Minibinder design against a chalcone isomerase domain-containing protein

How do you cover a run of phenylalanines and a group of aliphatic side chains when charged residues sit right beside them? Nonpolar surface favors burial, while charges need water or a polar partner. That is the problem posed by this site on a chalcone isomerase domain-containing protein from Alteromonadaceae. All structures and binding effects here are computed predictions, not measurements.

Target sequence: MANPVAELKKVGAAKLEIFFFDIYFSTLFSADGNYQENTFPIALKIKYLRDIKSKDLLERTQQEWQKLGYSDEDTQPWLEKLATMWPNINKHDELTLLVQSDGTSEFYLNDEAIGEIQDTKFGRHFLAIWLDKNCSYPKLRKQLIGGE

Starting 65-residue minibinder: MTKEYAERRLAEVRRAKAELIDYLDKNNGLPSPFGHVDEKAMPVLAIVVALHTEEKALERFLAAQ

The two are predicted to dock like this:
Amino acid sequence: MANPVAELKKVGAAKLEIFFFDIYFSTLFSADGNYQENTFPIALKIKYLRDIKSKDLLERTQQEWQKLGYSDEDTQPWLEKLATMWPNINKHDELTLLVQSDGTSEFYLNDEAIGEIQDTKFGRHFLAIWLDKNCSYPKLRKQLIGGE
Amino acid sequence: MTKEYAERRLAEVRRAKAELIDYLDKNNGLPSPFGHVDEKAMPVLAIVVALHTEEKALERFLAAQ
């Protein structure tokens, strides 16, 4: 059993809620509790508040990356890797991305390591879904990076 | 409104809400893992939101009894 955020400090937390539907509760962690772009280690822990099929998570990840302007050529290898590690998610499962100090990434499901991605570009591109200034939910971003 | 009516109506609203949520789930109409809602699902979702609002109002009434 691993604790991927044991030596990290909380930066901020936010709940994604659409109307009355709770989607997830998320928490961002960093080495010192402050957010700085492209500064590692950094972790994002997502506690899902409903069942999510892995296929849906993969498809939506691709769509968010396309919205951010990333090419399918760059992201397709990452999606293939994610497909090998992401299971279906049950309500209250926690999915955590840890981007390590060397820039490599590791995913955890309920504090069990489920896969890693060596490409040091992956971590910042995945986190951009929540943290890019043009992300889909700017209020969520503000809360995650320690604002409000 | 009587307590008995509110209890009966609450059961009806909960049942209708659950059925419509099941419909949305089966037709990819619930919010995505990143909160996206399909425009085609919005008419049914609006009904679900209205039922949810009534449900909460009934719950508040009954809690005050």

Each trial mutates the working design, meaning the best binder so far, and is judged against it.

1. With H36Y on the binder, predicted affinity decreases. His36 sits in the binder's loop and rests against target Arg60. Tyrosine can stack on arginine too, but it is larger and may fit less well here. The variant has no reliable bound structure in which to check that.

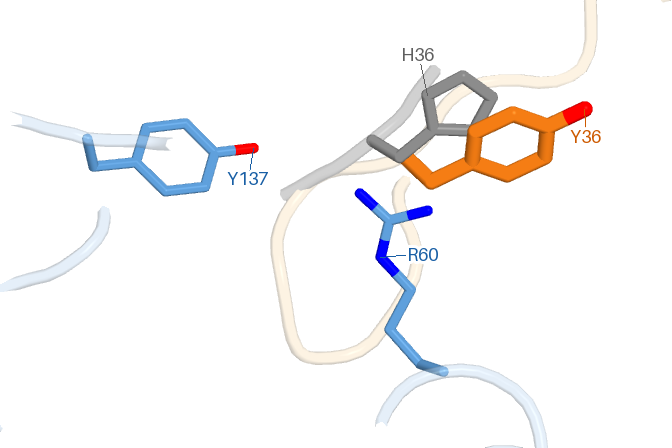
H36Y with target Arg60 and Tyr137; close-ups show the old side chain in gray, the new one in orange and target residues in blue. The close-ups each come from a single predicted structure, whose polar contacts are dashed; the text goes by what most predictions agree on, which may be fewer bonds.

2. The predicted affinity conferred by P31N trails that of the working design. Loop residue Pro31 contacts target Ile18 and Phe21, and its backbone hydrogen-bonds to target Arg50. The variant cannot be placed with confidence, plausibly because asparagine gives up both the nonpolar ring and its restraint on the backbone.

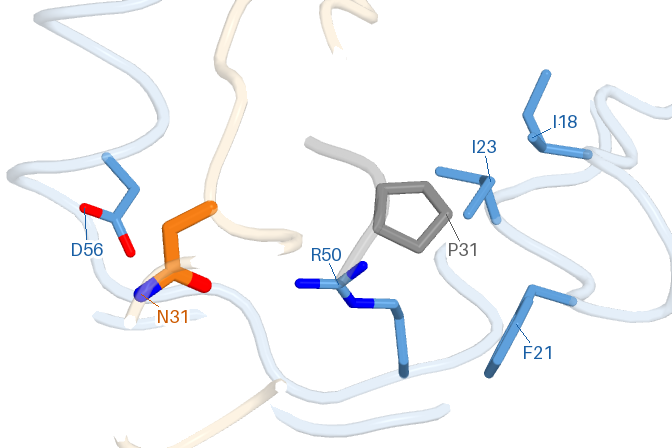
P31N overlaid on the earlier design's pose, with target Ile18, Phe21 and Arg50.

3. The expected effect of K17R on affinity is detrimental. Lys17, in the binder's first helix, only grazes target Phe20. Arginine keeps the charge, yet the binding mode becomes uncertain. So marginal a contact doesn't explain the loss.

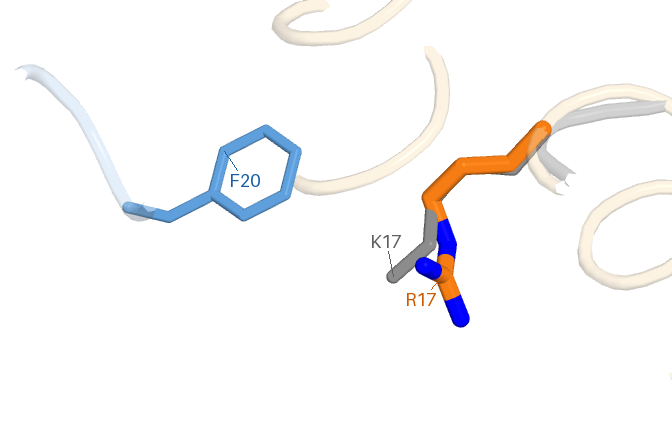
K17R overlaid on the earlier design's pose, with target Phe20.

4. L45M is predicted to make a much tighter binder, and it is carried forward. Leu45, in the second helix, lies against target Phe19 and Phe21, and methionine keeps both partners. The gain presumably comes from fit, since a flexible, unbranched chain with a polarizable sulfur can settle closely against aromatic rings.

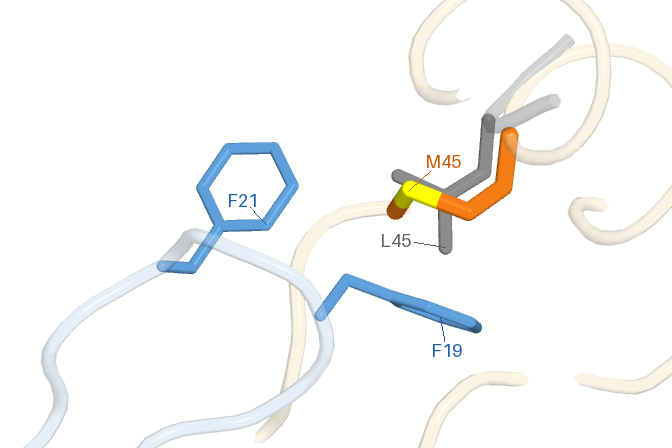
L45M with target Phe19 and Phe21.

5. Swap in H52F and the modelled binding ends up weaker. His52, in the second helix, contacts target Phe20, and phenylalanine reaches target Phe21 as well. Binder Val37 picks up target Phe19, while binder Val48 shifts from Phe20 to Phe21. The rearranged packing apparently costs more than the added contacts return.

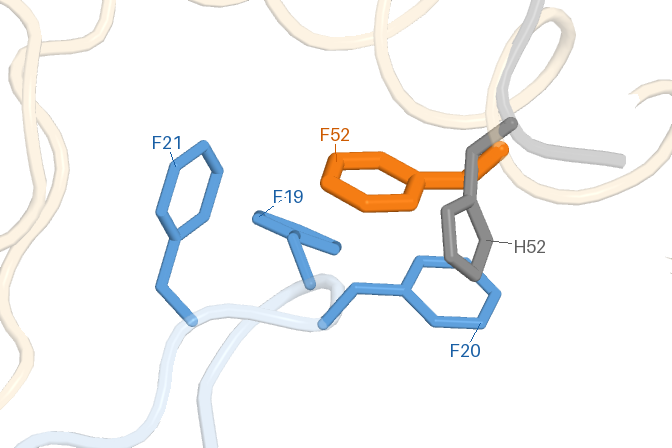
H52F with target Phe19, Phe20 and Phe21.

6. If I had to sum up the prediction for V49P in a word, it'd be worse, and by a lot. Val49 presses on target Phe19 from the second helix, whereas the variant finds no convincing placement. Proline lacks the backbone NH that a helix needs, so it probably distorts this stretch.

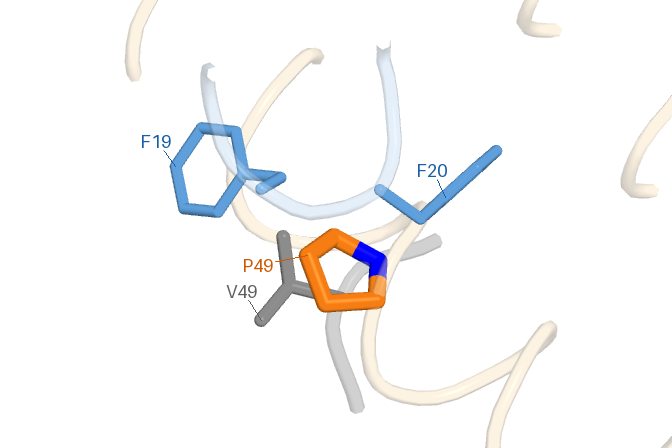
V49P with target Phe19 and Phe20.

7. With G35Y on the binder, computed affinity drops sharply. Gly35 hydrogen-bonds to target Tyr137 through the loop backbone. No dependable complex emerges with tyrosine, suggesting that the loop needs glycine's small size or its unusual backbone angles.

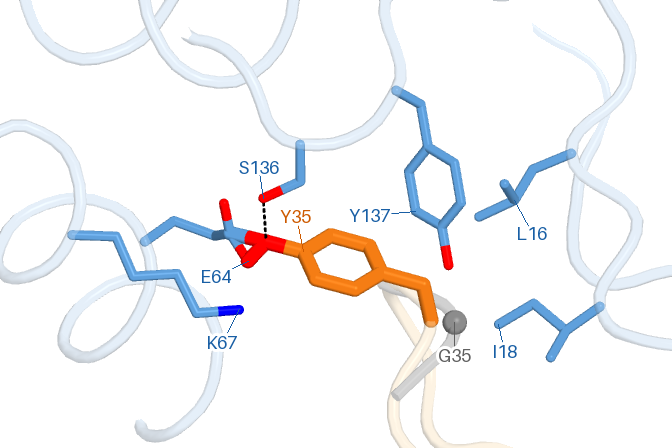
G35Y with target Leu16, Ile18, Glu64, Lys67 and Tyr137.

8. The modelled affinity conferred by M45Q falls far behind that of the working design. Binder Met45 covers target Phe19 and Phe21, while the glutamine variant's position is unresolved. The two side chains have similar reach, so nonpolar character seems to matter: an amide is costly to strip of water against these rings.

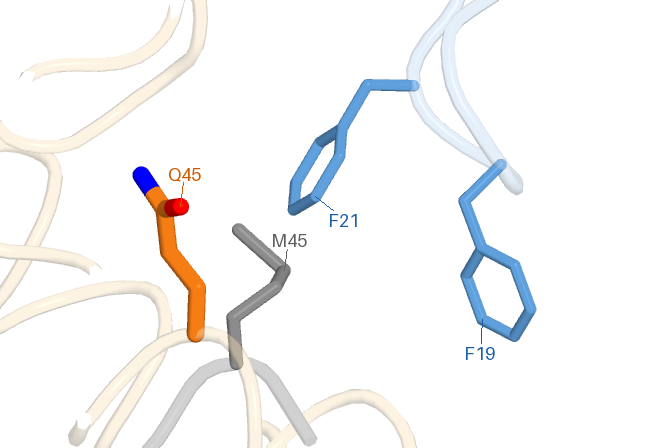
M45Q with target Phe19 and Phe21.

9. The predicted effect of S32M on affinity is strongly detrimental. In the working design, loop residue Ser32 touches target Arg60 and hydrogen-bonds to it. Methionine contacts target Asp56 and Arg60 without that bond, and binder Phe34 loses contact with target Leu57. The extra bulk may nudge the loop out of its seat.

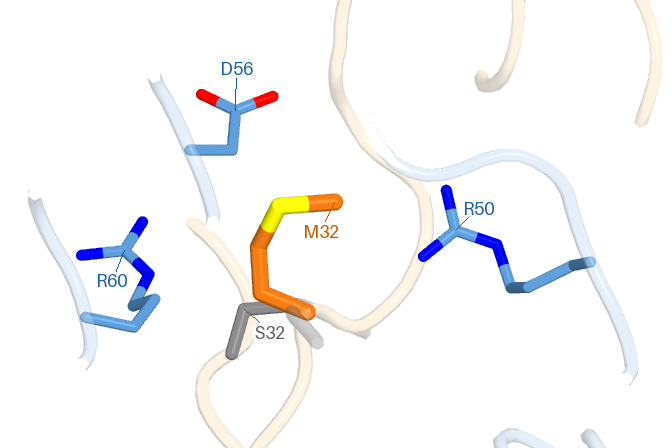
S32M with target Arg50, Asp56 and Arg60.

10. F34K is expected to make a far looser binder. Loop residue Phe34 nestles among target Leu57, Arg60, Glu64, Ile129 and Trp130, with a backbone hydrogen bond to target Tyr137. Lysine yields no trustworthy pose. It could in principle pair with Glu64, but losing the ring and burying a charge probably outweigh that.

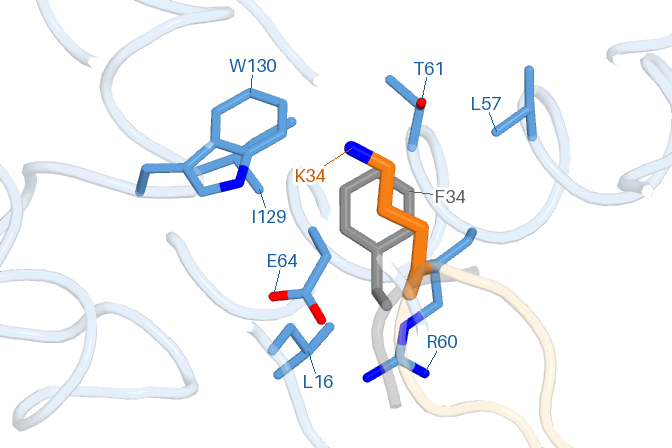
F34K with target Leu57, Arg60, Glu64, Ile129 and Trp130.

11. Swap in P33A and you get a stronger predicted binder, so this mutation joins L45M in the working design. Pro33 in the loop contacts target Ile52, Asp56 and Leu57. Alanine retains Ile52 and Leu57 and makes a backbone hydrogen bond to Asp56. Replacing proline frees a backbone NH, a plausible source of the gain.

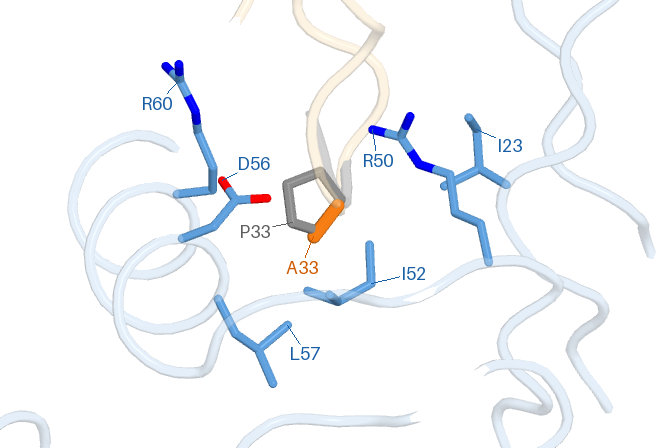
P33A with target Ile52, Asp56 and Leu57.

12. In a word, the prediction for F34K, now tried alongside Ala33, is worse, again by a wide margin. Binder Phe34 has the same partners as before plus target Thr61, and lysine again leaves the complex ill-defined. The change next door doesn't seem to make the ring dispensable.

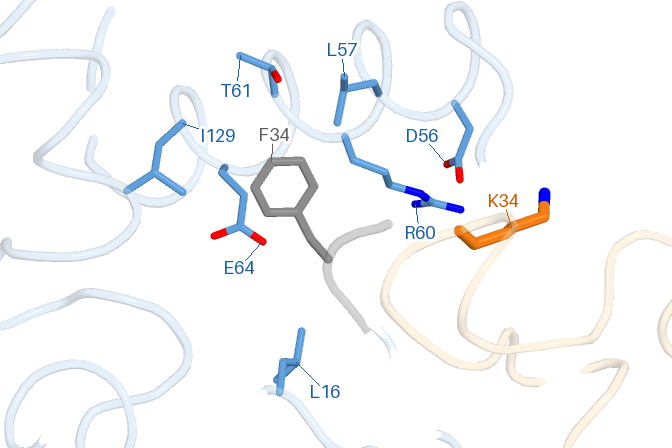
F34K overlaid on the earlier design's pose, with target Leu57, Arg60, Thr61, Glu64 and Ile129.

13. With V49S on the binder, expected affinity decreases. Val49 sits against target Phe19, whereas serine only brushes Phe19 and Phe20. A small polar side chain likely leaves this aromatic surface poorly covered.

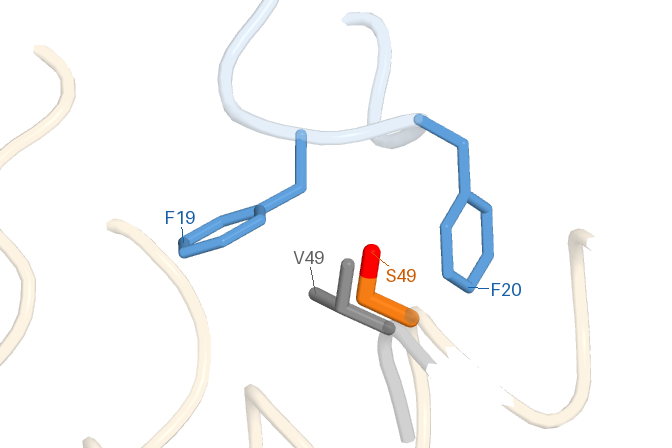
V49S with target Phe19 and Phe20.

14. The computed affinity conferred by A33K trails the working design's badly. Binder Ala33 fits against target Ile52 and Leu57 while bonding to Asp56. That nearby carboxylate might seem inviting for lysine, but the variant has no credible docked arrangement. A long, charged chain probably cannot fit beside the aliphatic residues.

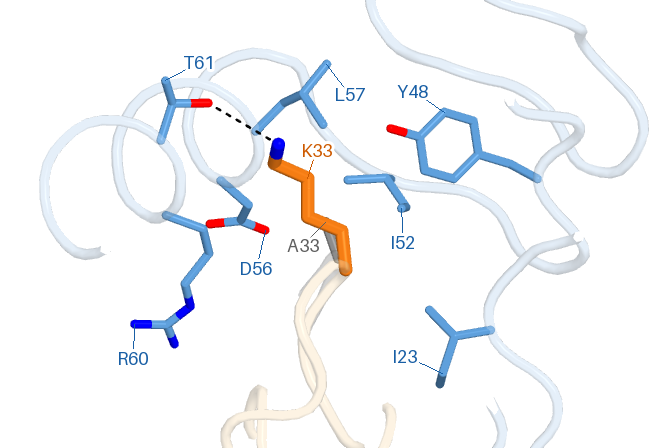
A33K with target Ile52, Asp56, Leu57 and Arg60.

15. The modelled effect of L30F on affinity is severely detrimental. Leu30 in the loop leans on target Phe21. Two rings could stack, but the prediction settles on no clear binding mode, perhaps because rigid phenylalanine is the wrong shape for the space leucine fills.

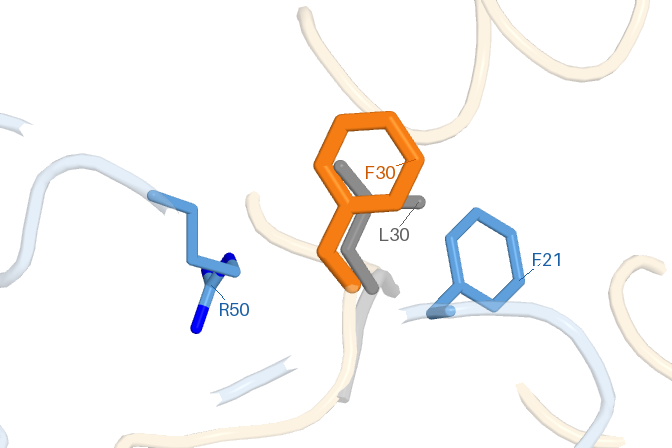
L30F with target Phe21 and Arg50.

16. A33T is predicted to make a looser binder. Threonine keeps alanine's contacts with target Ile52 and Leu57 and touches Asp56, but the backbone hydrogen bond to Asp56 disappears. Branching so close to the backbone may spoil that bond's geometry.

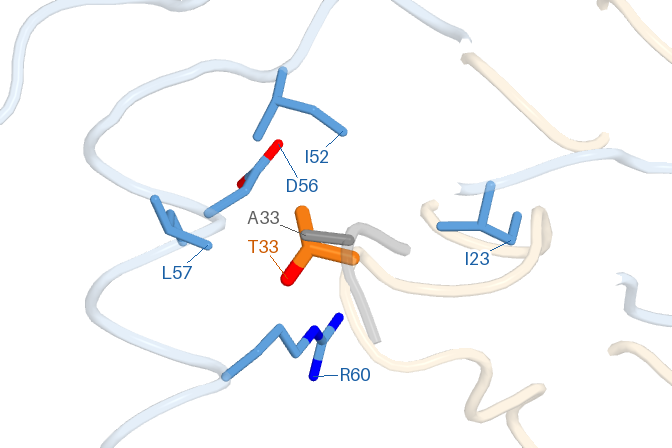
A33T with target Ile52, Asp56 and Leu57.

17. Swap in K17L and predicted binding ends up about the same, so the working design keeps lysine. By this stage binder Lys17 rests on target Phe20, while leucine makes no consistent target contact. The lysine's contact therefore appears to contribute little.

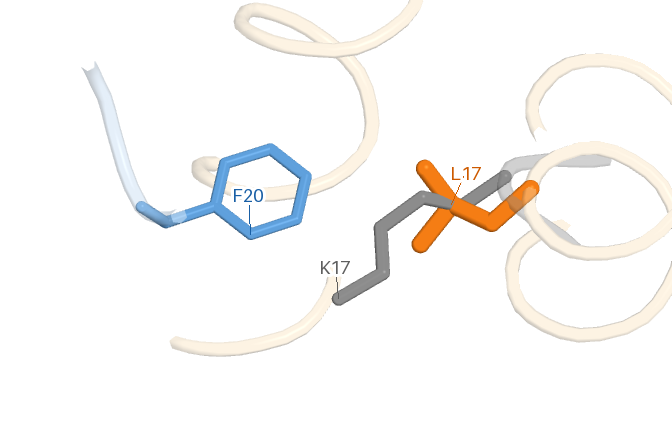
K17L with target Phe20.

18. My short verdict on the prediction for A33I is much worse. Isoleucine contacts target Ile52, Leu57 and Arg60 but lacks alanine's bond to Asp56, and binder Phe34 loses contact with Leu57. As with S32M, added bulk seems to disturb the nearby ring.

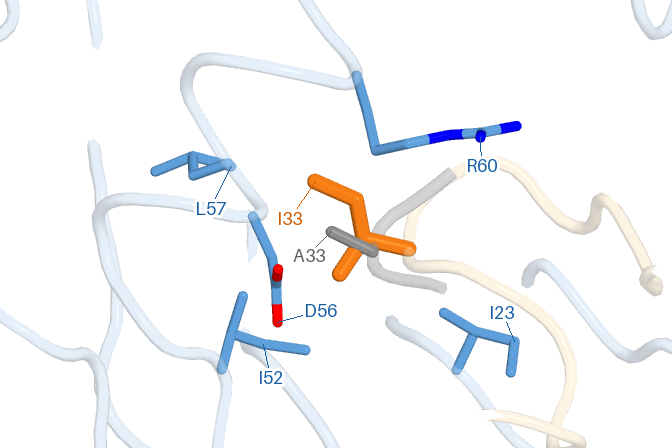
A33I with target Ile52, Asp56, Leu57 and Arg60.

19. With F34Y on the binder, predicted affinity increases, and the mutation is kept. Tyrosine preserves phenylalanine's contacts with target Leu57, Arg60, Thr61, Glu64, Ile129 and Trp130, along with the backbone bond to Tyr137. It adds a hydrogen bond to Thr61, which likely accounts for the gain even though binder His36 no longer touches target Arg60.

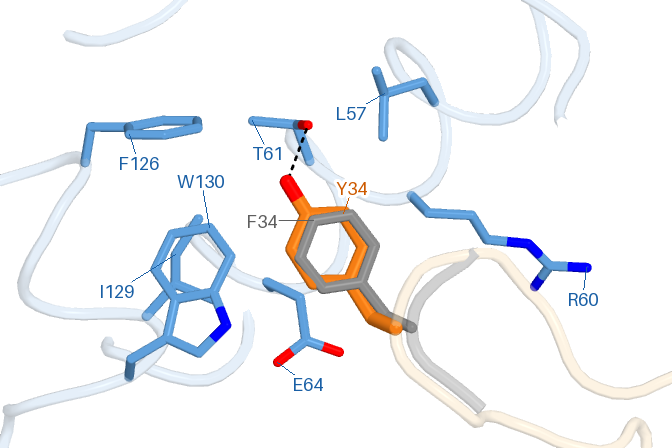
F34Y with target Leu57, Arg60, Thr61, Glu64, Ile129 and Trp130.

The best design combines L45M, P33A and F34Y. Its interface is modelled with confidence, and it is predicted to bind far better than the starting design.

Final sequence: MTKEYAERRLAEVRRAKAELIDYLDKNNGLPSAYGHVDEKAMPVMAIVVALHTEEKALERFLAAQ

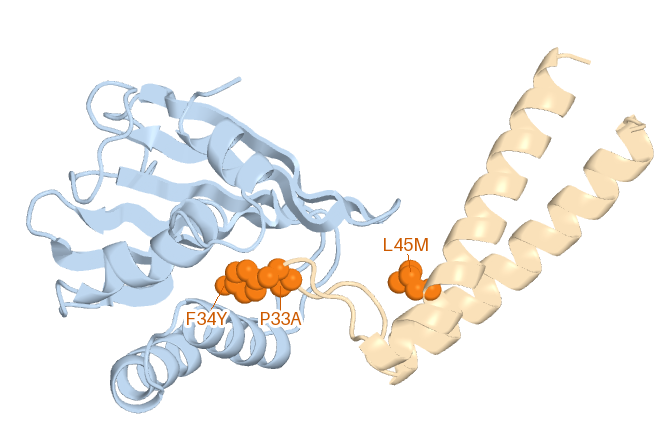
The final complex, with the target in pale blue, the binder in pale orange and the side chains changed by L45M, P33A and F34Y as orange spheres.

So what does this target want? In the binder's loop, the predictions favor an aromatic residue at position 34 against target Leu57, Ile129 and Trp130, preferably a tyrosine that also bonds to Thr61. They favor small neighbors around it: Ser32, Ala33 and Gly35. Alanine is the best residue tried at 33, although its bond to target Asp56 and its contact with Leu57 are absent from the final model, so small size may matter as much as that bond. Binder Leu30 and Pro31, both against target Phe21, beat the one replacement tried for each.

Over target Phe19, Phe20 and Phe21, the predictions favor nonpolar cover from the binder's helices, especially flexible Met45 and compact Val49, with histidine preferred to phenylalanine at 52. Binder Ile21, Met42 and Val48 also touch this patch in the final model but are untested. The predictions argue against polar side chains at 45 and 49, proline at 49, lysine at 33 or 34, bulk at 32, 33 or 35, and adding a ring simply because the target has one nearby.